The target is a GAF domain-containing protein.

Target sequence: MVHADASNFGANVTKEEAYKQVLEQAEGLFDGQRNWVCNLANTASLLWHAYHSLPSPSSAVNWAGFYTLDPSSATRQQLILGPFQGKVACQTIAFGRGVCGAAAAQKQTQLVADVDKFPGHIACDADSRSEVVVPVLDSEGQLRAIIDVDCALPDGFDEVDRVWLESLAALVGRSCDW

Starting binder: GEEERDARAEALADRIRERLASARRDGPTPASVAELERLFAQHDAVIPGNPWIAGLKNLLFRLQERLAAQ

The two are predicted to dock like this:
Amino acid sequence: MVHADASNFGANVTKEEAYKQVLEQAEGLFDGQRNWVCNLANTASLLWHAYHSLPSPSSAVNWAGFYTLDPSSATRQQLILGPFQGKVACQTIAFGRGVCGAAAAQKQTQLVADVDKFPGHIACDADSRSEVVVPVLDSEGQLRAIIDVDCALPDGFDEVDRVWLESLAALVGRSCDW
Amino acid sequence: GEEERDARAEALADRIRERLASARRDGPTPASVAELERLFAQHDAVIPGNPWIAGLKNLLFRLQERLAAQ
Repeated sequence: MVHADASNFGANVTKEEAYKQVLEQAEGLFDGQRNWVCNLANTASLLWHAYHSLPSPSSAVNWAGFYTLDPSSATRQQLILGPFQGKVACQTIAFGRGVCGAAAAQKQTQLVADVDKFPGHIACDADSRSEVVVPVLDSEGQLRAIIDVDCALPDGFDEVDRVWLESLAALVGRSCDW
Repeated sequence: GEEERDARAEALADRIRERLASARRDGPTPASVAELERLFAQHDAVIPGNPWIAGLKNLLFRLQERLAAQ
């Protein structure tokens, strides 16, 4: 992504229009491309620039990217930092720990309006106030990654984000050789 | 201005989407691929290097591969 402002073709972009463009561009980029590093890196970039083309609170997103299943973990109950946009973050996350670990362990989206109210929250970035984490499952239902998006304001995400990010996660899950 | 440029790019992108859908559904032909190539060239003249057309460009690339393999 080179130009965030030019990225959406319209004068004013709604959140739904931004997500539609993310999905459209991801689908096109994934066609004939199954390398997960490539696809996850492109997806993180699309998400980053989509949020920063939107008004507050979405413009306050400070991290967007992936954690993937850690192949070096003997128990396979650990995530490792994958492709992302934002500041350096926690390198590994145990299943069940924090918002990301909960999403991985439960295979369920975690939509957190205020991280200070989430029991066991792990603050990889002290500036994050809200977070949405969506599991990425392969075609066999196996957890392969999570999408993690953090916002510096509380209530940064809502049901629109959940629905569209779940659609994106499904696309990613079926588009990668893991 | 920027508004007029963006409107022209959007109109070209809409036509590109339409032609891509047809070519993907019906299979690429030399004529349909050439028309897509012309539309992308027109879009590039309006917004050079636009990343928000990159997925559509990859779809054209795959159609070109399919055509060459026939």

Nothing here is measured in the lab: structures and outcomes alike are computed predictions.

## Round 1: Trp52Gln + Leu59Arg

The binder's loop residue Trp52 nestles among target Ser7, Gln21, Val22, Gln25, Leu46, His49 and Ala50, while Leu59, on binder helix 3, rests against target Gly28 and Asp31. The thing to know about Trp52Gln + Leu59Arg is that it greatly weakens the predicted interaction. No reliable pose emerges. I suspect the lost indole, though either mutation could be responsible.

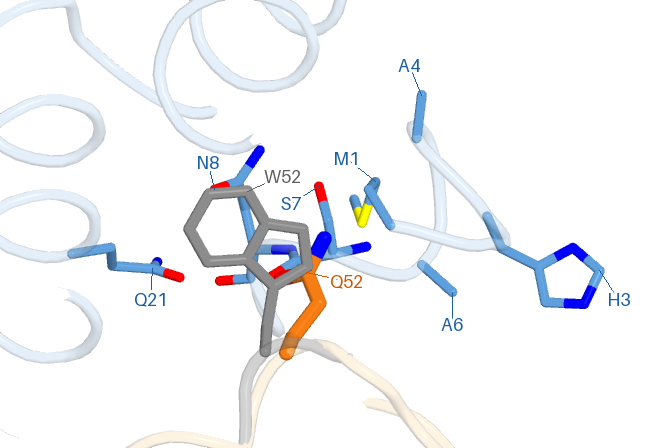
Trp52Gln overlaid on the earlier pose, old side chain gray and new orange, with target residues including Ser7 and Gln21 in blue. Here and below, any dashes link polar atoms that lie close in one sampled model; the text follows the consensus of the predictions, so the two can differ.

## Round 2: Pro51Ala + Ala54Met

Let's talk about Pro51Ala + Ala54Met. The binder's loop residue Pro51 grazes target Gln25, which also hydrogen-bonds to the backbone of Ala54 on binder helix 3. Predicted binding hardly changes, so the starting design stays. The pose shifts and Ala51 meets target Ala4, while Met54 keeps the backbone bond.

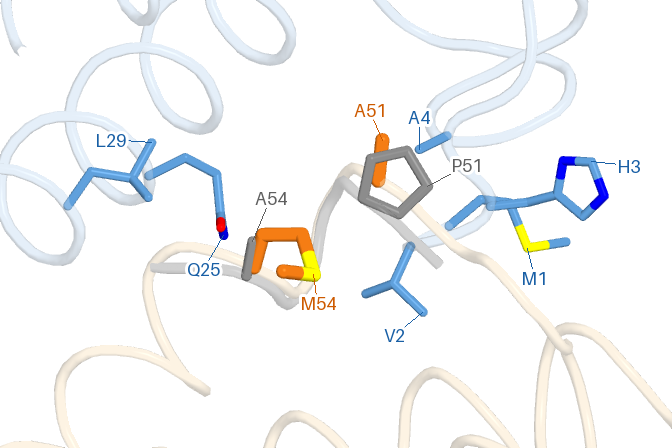
Pro51Ala + Ala54Met near target Ala4, Gln25 and Leu29.

## Round 3: Leu59Lys + Arg62Phe

A turn beyond Leu59 and its contact with target Gly28, binder Arg62 hydrogen-bonds to the backbone of target Asp31 and Gly32. The modelled interface after Leu59Lys + Arg62Phe is much less stable, with no dependable pose. Phenylalanine's side chain cannot make those bonds, and lysine puts charge on a packing contact; either could hurt.

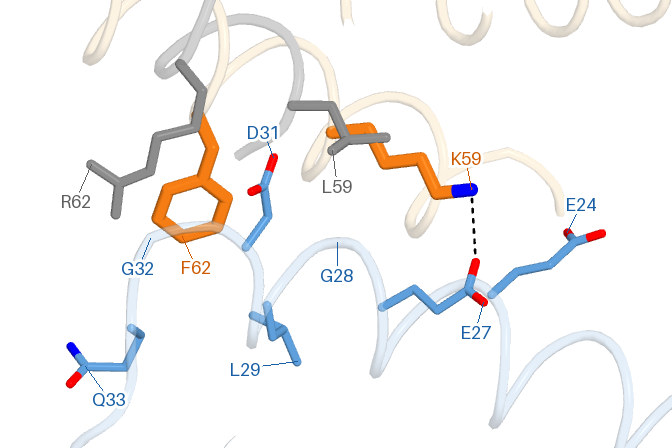
Leu59Lys + Arg62Phe near target Gly28, Asp31 and Gly32.

## Round 4: Asn58Ser + Arg62Tyr

On binder helix 3, Asn58 touches target Leu29 and hydrogen-bonds to the target backbone at Gly28 and Asp31, alongside Arg62's bonds. The Asn58Ser + Arg62Tyr variant is predicted to bind far less strongly than the best design so far. Its placement is uncertain, but serine may be too short, and tyrosine too rigid, to preserve this network.

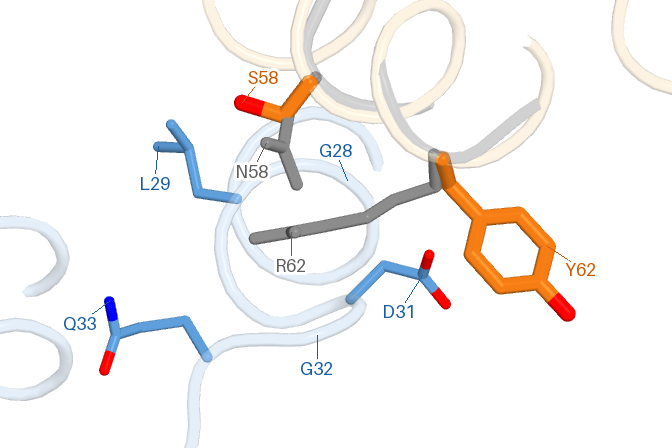
Asn58Ser + Arg62Tyr overlaid on the earlier pose, near target Gly28 and Asp31.

## Round 5: Pro51Gly + Asn58Ile

Binder Pro51 only brushes the target, whereas Asn58 holds its backbone. Pro51Gly + Asn58Ile is strongly unfavorable for predicted binding and gives no convincing pose. Isoleucine lacks the hydrogen-bonding amide, and glycine may also loosen the loop.

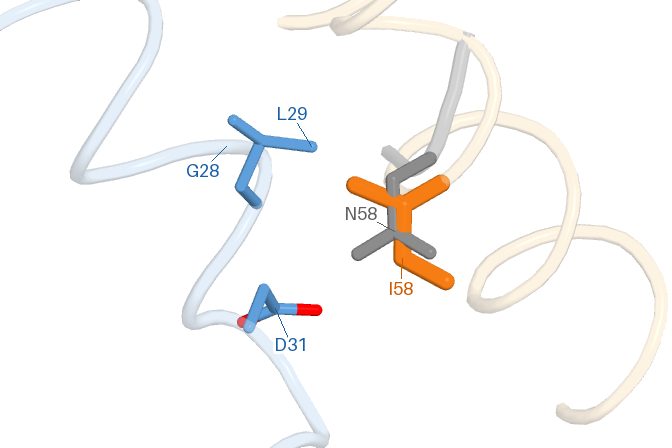
Asn58Ile overlaid on the earlier pose, near target Gly28, Leu29 and Asp31.

## Round 6: Glu10Tyr + Arg62Asn

Glu10, on binder helix 1, leans on target Phe9, and Arg62 on target Asp31 and Gly32. Glu10Tyr + Arg62Asn leaves the predicted interaction about the same and is not kept. Tyr10 hydrogen-bonds to the backbone of target Phe9 and Gly10. Asn62 bonds to Asp31 but loses Gly32, and binder Leu56 comes off target Glu24. Gains and losses may cancel.

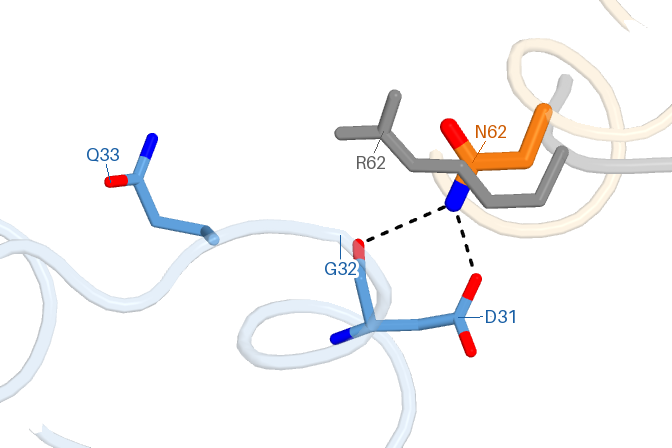
Arg62Asn beside target Asp31, Gly32 and Gln33.

## Round 7: Ala54Gln

Now consider Ala54Gln, where the binder's backbone bonds to target Gln25. It hurts predicted binding and leaves the pose unresolved. Size alone is a poor explanation, since methionine is tolerated here alongside Pro51Ala; perhaps a polar amide is unwelcome near target Leu29.

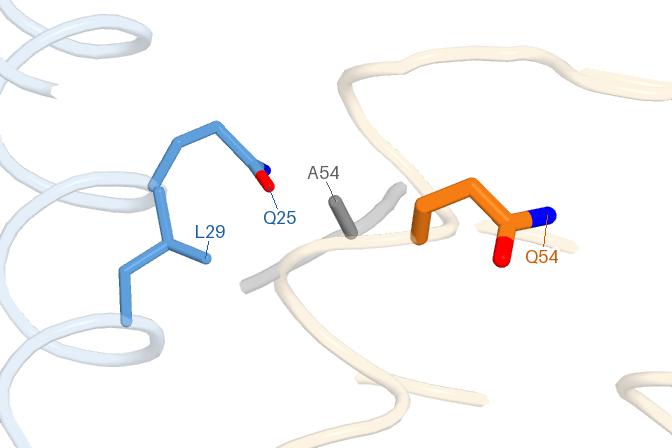
Ala54Gln overlaid on the earlier pose, near target Gln25 and Leu29.

## Round 8: Asp6Asn + Leu59Ile

Asp6, on binder helix 1, skims target Phe9, and Leu59 lies against target Gly28 and Asp31. The modelled interface after Asp6Asn + Leu59Ile is more stable, making this the best design so far. Asn6 has no lasting contact, and Ile59 keeps only Gly28. The branched hydrocarbon may fit better over the backbone that glycine leaves exposed, though this round cannot separate the mutations.

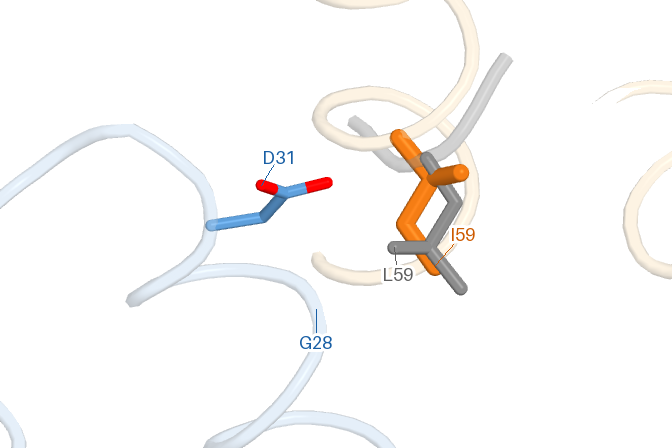
Leu59Ile beside target Gly28 and Asp31.

## Round 9: Arg17Gln + Arg24Lys

From binder helix 1, Arg17 and Arg24 form salt bridges with target Glu24 and Asp31, respectively. The Arg17Gln + Arg24Lys variant is expected to bind far more weakly than the best design so far, and cannot be placed reliably. Glutamine drops a charge and lysine has less reach, so both bridges may suffer.

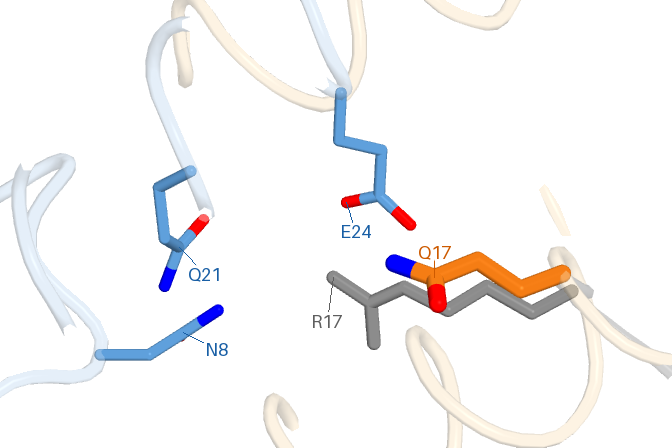
Arg17Gln overlaid on the earlier pose, near target Gln21 and Glu24.

## Round 10: Ala54Phe + Asn58Ile

Binder Ala54 bonds to target Gln25, and Asn58 now to the target backbone at Gly28, Leu29 and Asp31. Ala54Phe + Asn58Ile is highly unfavorable for computed binding, with no trustworthy pose. Asn58Ile is shared with round 5, which points to the missing amide, although phenylalanine may also crowd the site.

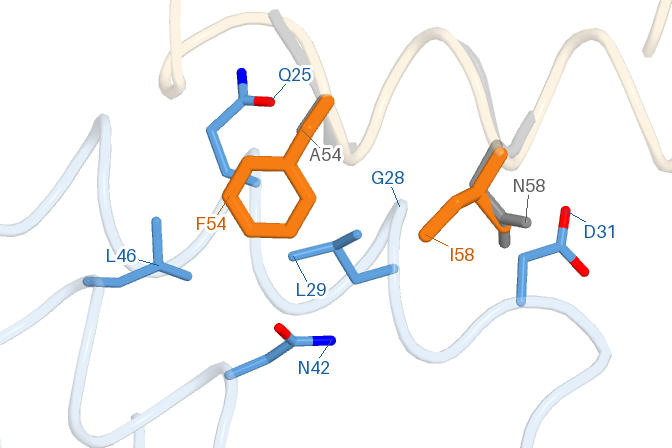
Ala54Phe + Asn58Ile overlaid on the earlier pose, near target Gln25 and Leu29.

## Round 11: Ala13Leu

Ala13, on binder helix 1, has no persistent target contact. The point about Ala13Leu is that it strengthens the predicted interaction, so it is carried forward. Leucine makes no steady contact either, so the contacts leave the gain unexplained; it might stabilize the binder itself.

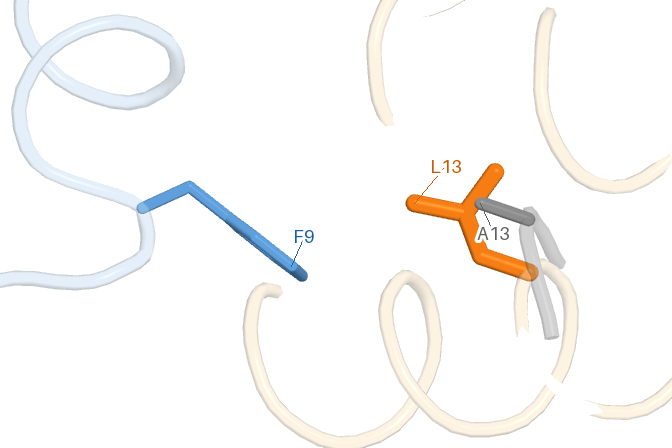
Ala13Leu with target Phe9.

## Round 12: Ser22Ala + Pro51Met

Let's look at Ser22Ala + Pro51Met, in binder helix 1 and the loop, where neither old residue now holds the target. It greatly helps predicted binding, and both mutations are kept. Met51 lies against target Ser7, Leu46 and His49 and makes a backbone-to-backbone hydrogen bond with target Ala6. Replacing proline frees a backbone NH, and methionine adds flexible hydrophobic reach. Since Ala22 stays off the target, Met51 is the likelier cause, though it is not tested alone.

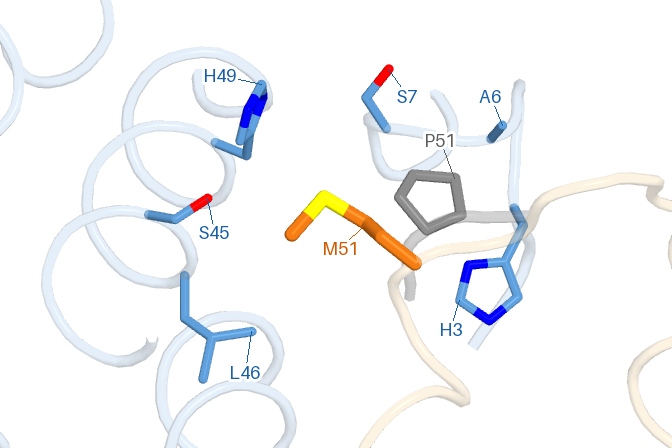
Pro51Met among target Ala6, Ser7, Leu46 and His49.

## Round 13: Arg17Tyr + Asn50Gln

Binder Arg17 pairs with target Glu24, while loop residue Asn50 grazes target Asp5 and Ala6. After Arg17Tyr + Asn50Gln, the modelled interface is far less stable. Both new residues make only glancing contacts, and binder Leu56 loses Glu24. The missing salt bridge is a likely cause, consistent with round 9.

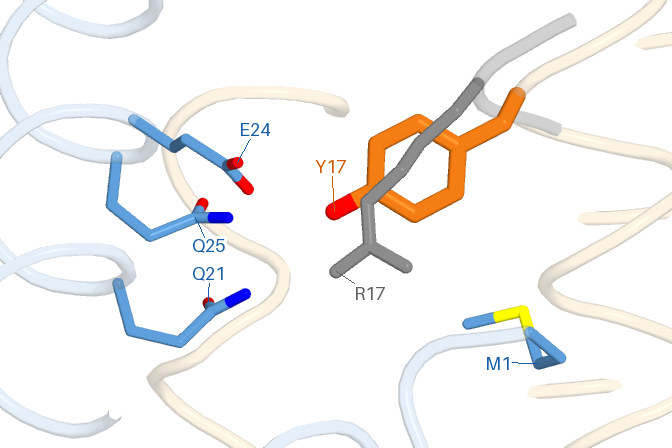
Arg17Tyr near target Gln21, Glu24 and Gln25.

## Round 14: Asn6Phe

Binder Asn6 has no regular partner on the target. The Asn6Phe variant is predicted to bind about as strongly as the best design so far and is set aside. The ring finds no partner either, which probably explains the indifference.

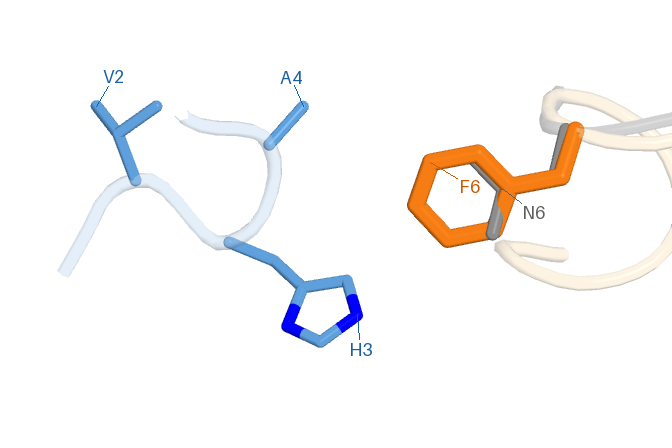
Asn6Phe with target Val2, His3 and Ala4.

## Round 15: Trp52Thr

Binder Trp52 fills the site around target Val22, Leu46 and His49 and hydrogen-bonds to the backbone of target Ser7. Trp52Thr is very unfavorable for predicted binding. The pose shifts, and Thr52 retains only the backbone bond to target Gln25. Threonine appears far too small to replace the indole, supporting the suspicion from round 1.

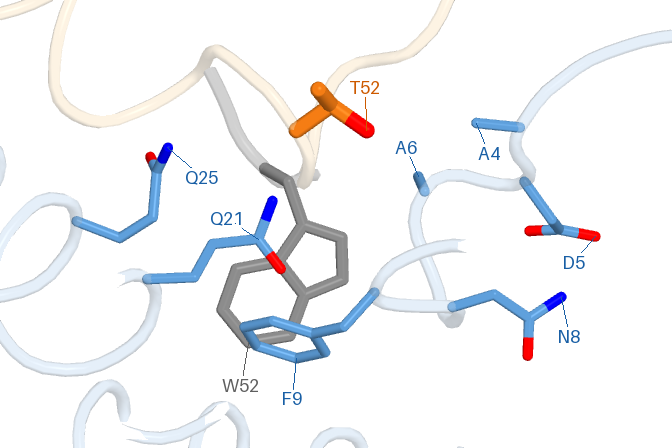
Trp52Thr near target Ala6, Gln21 and Gln25.

## Round 16: Ile53Asp + Asn58Tyr

The binder's loop residue Ile53 lightly touches target Gln25, while Asn58 grips the target backbone. Ile53Asp + Asn58Tyr sharply weakens the predicted interaction, leaving no credible pose. Tyrosine probably cannot reproduce asparagine's compact bonding, and aspartate may disturb the loop.

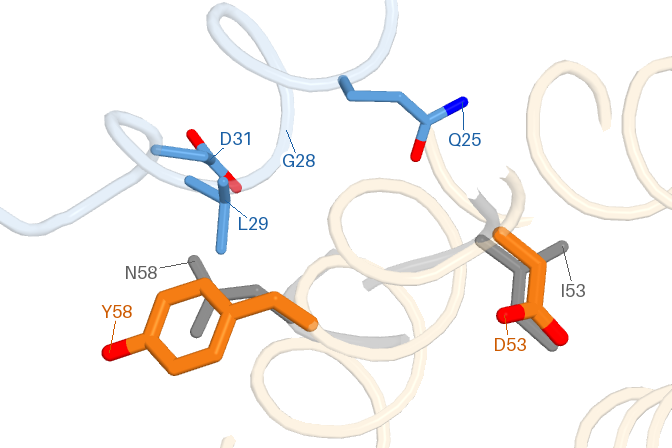
Ile53Asp + Asn58Tyr overlaid on the earlier pose, near target Gln25, Gly28 and Asp31.

## Round 17: Arg5Asn

Take Arg5Asn, at a binder helix 1 position without sustained target contact. It makes little difference to predicted binding and is not adopted. Asparagine also stays unengaged, suggesting the position lies outside the interface.

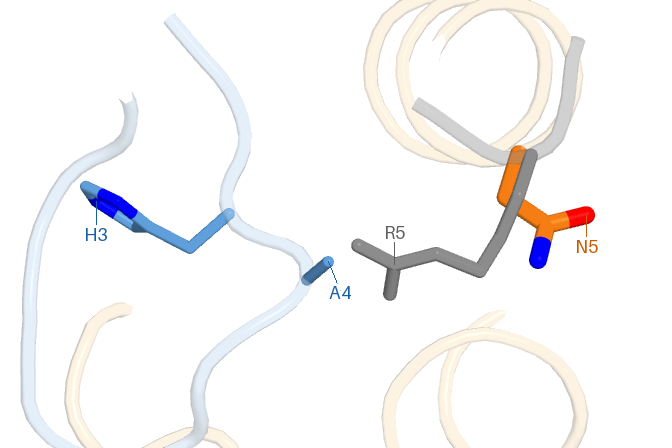
Arg5Asn with target His3 and Ala4.

## Round 18: Asn6Asp

Asn6Asp returns the binder's unengaged Asn6 to its starting identity. The modelled interface is about as stable as before, and Asn6 stays. Aspartate makes no lasting contact, and this neutral reversal suggests that Leu59Ile supplies the gain in round 8.

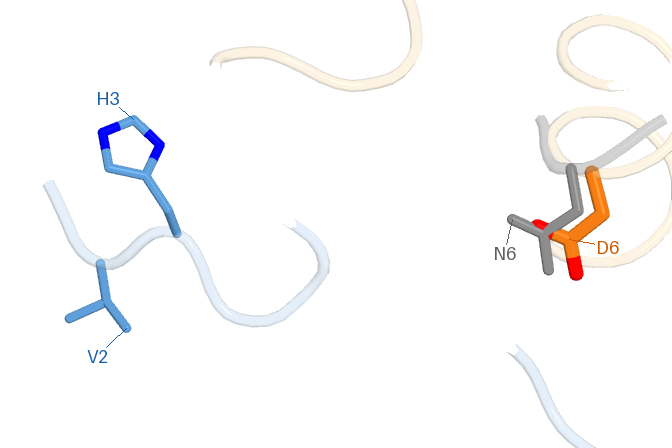
Asn6Asp with target Val2 and His3.

## The best design and what the target wants

The best design comes from round 12 and carries Asp6Asn + Ala13Leu + Ser22Ala + Pro51Met + Leu59Ile. Its interface is confidently modelled, and its predicted binding is far better than the starting binder's.

Final binder: GEEERNARAEALLDRIRERLAAARRDGPTPASVAELERLFAQHDAVIPGNMWIAGLKNILFRLQERLAAQ

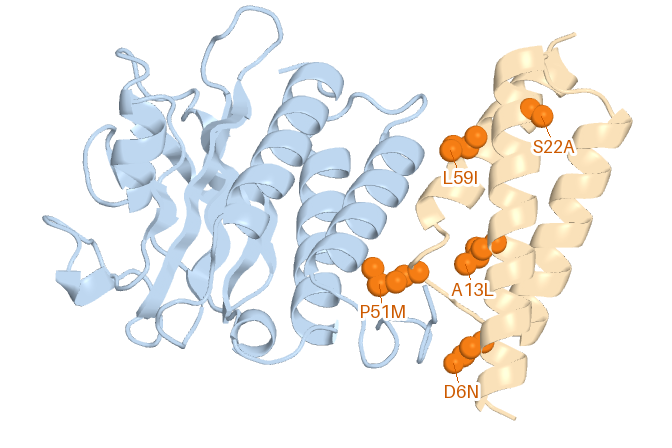
The final complex, target pale blue and binder pale orange, with side chains that differ from the start as orange spheres.

The predictions favor a hydrophobic anchor in the binder's loop: a large aromatic Trp52, with flexible Met51 beside it, against target Ser7, Leu46 and His49. Along binder helix 3, they favor backbone bonds from Ala54 and Gly55 to target Gln25, and aliphatic Leu56 and Ile59 against target Glu24 and Gly28. Binder Asn58 and Arg62 supply hydrogen-bond donors to the target backbone from Gly28 to Gly32. On helix 1, positively charged Arg17 pairs with target Glu24, and Arg24 with target Glu27 and Asp31. Binder Leu13 is favored without steady contact, while positions 5 and 6 look permissive.

The predictions argue directly against shrinking Trp52 to threonine or putting glutamine at binder position 54. From paired mutations only, they also discourage replacing Asn58 or Arg17, placing positive charge at 59, or putting an aromatic ring at 62.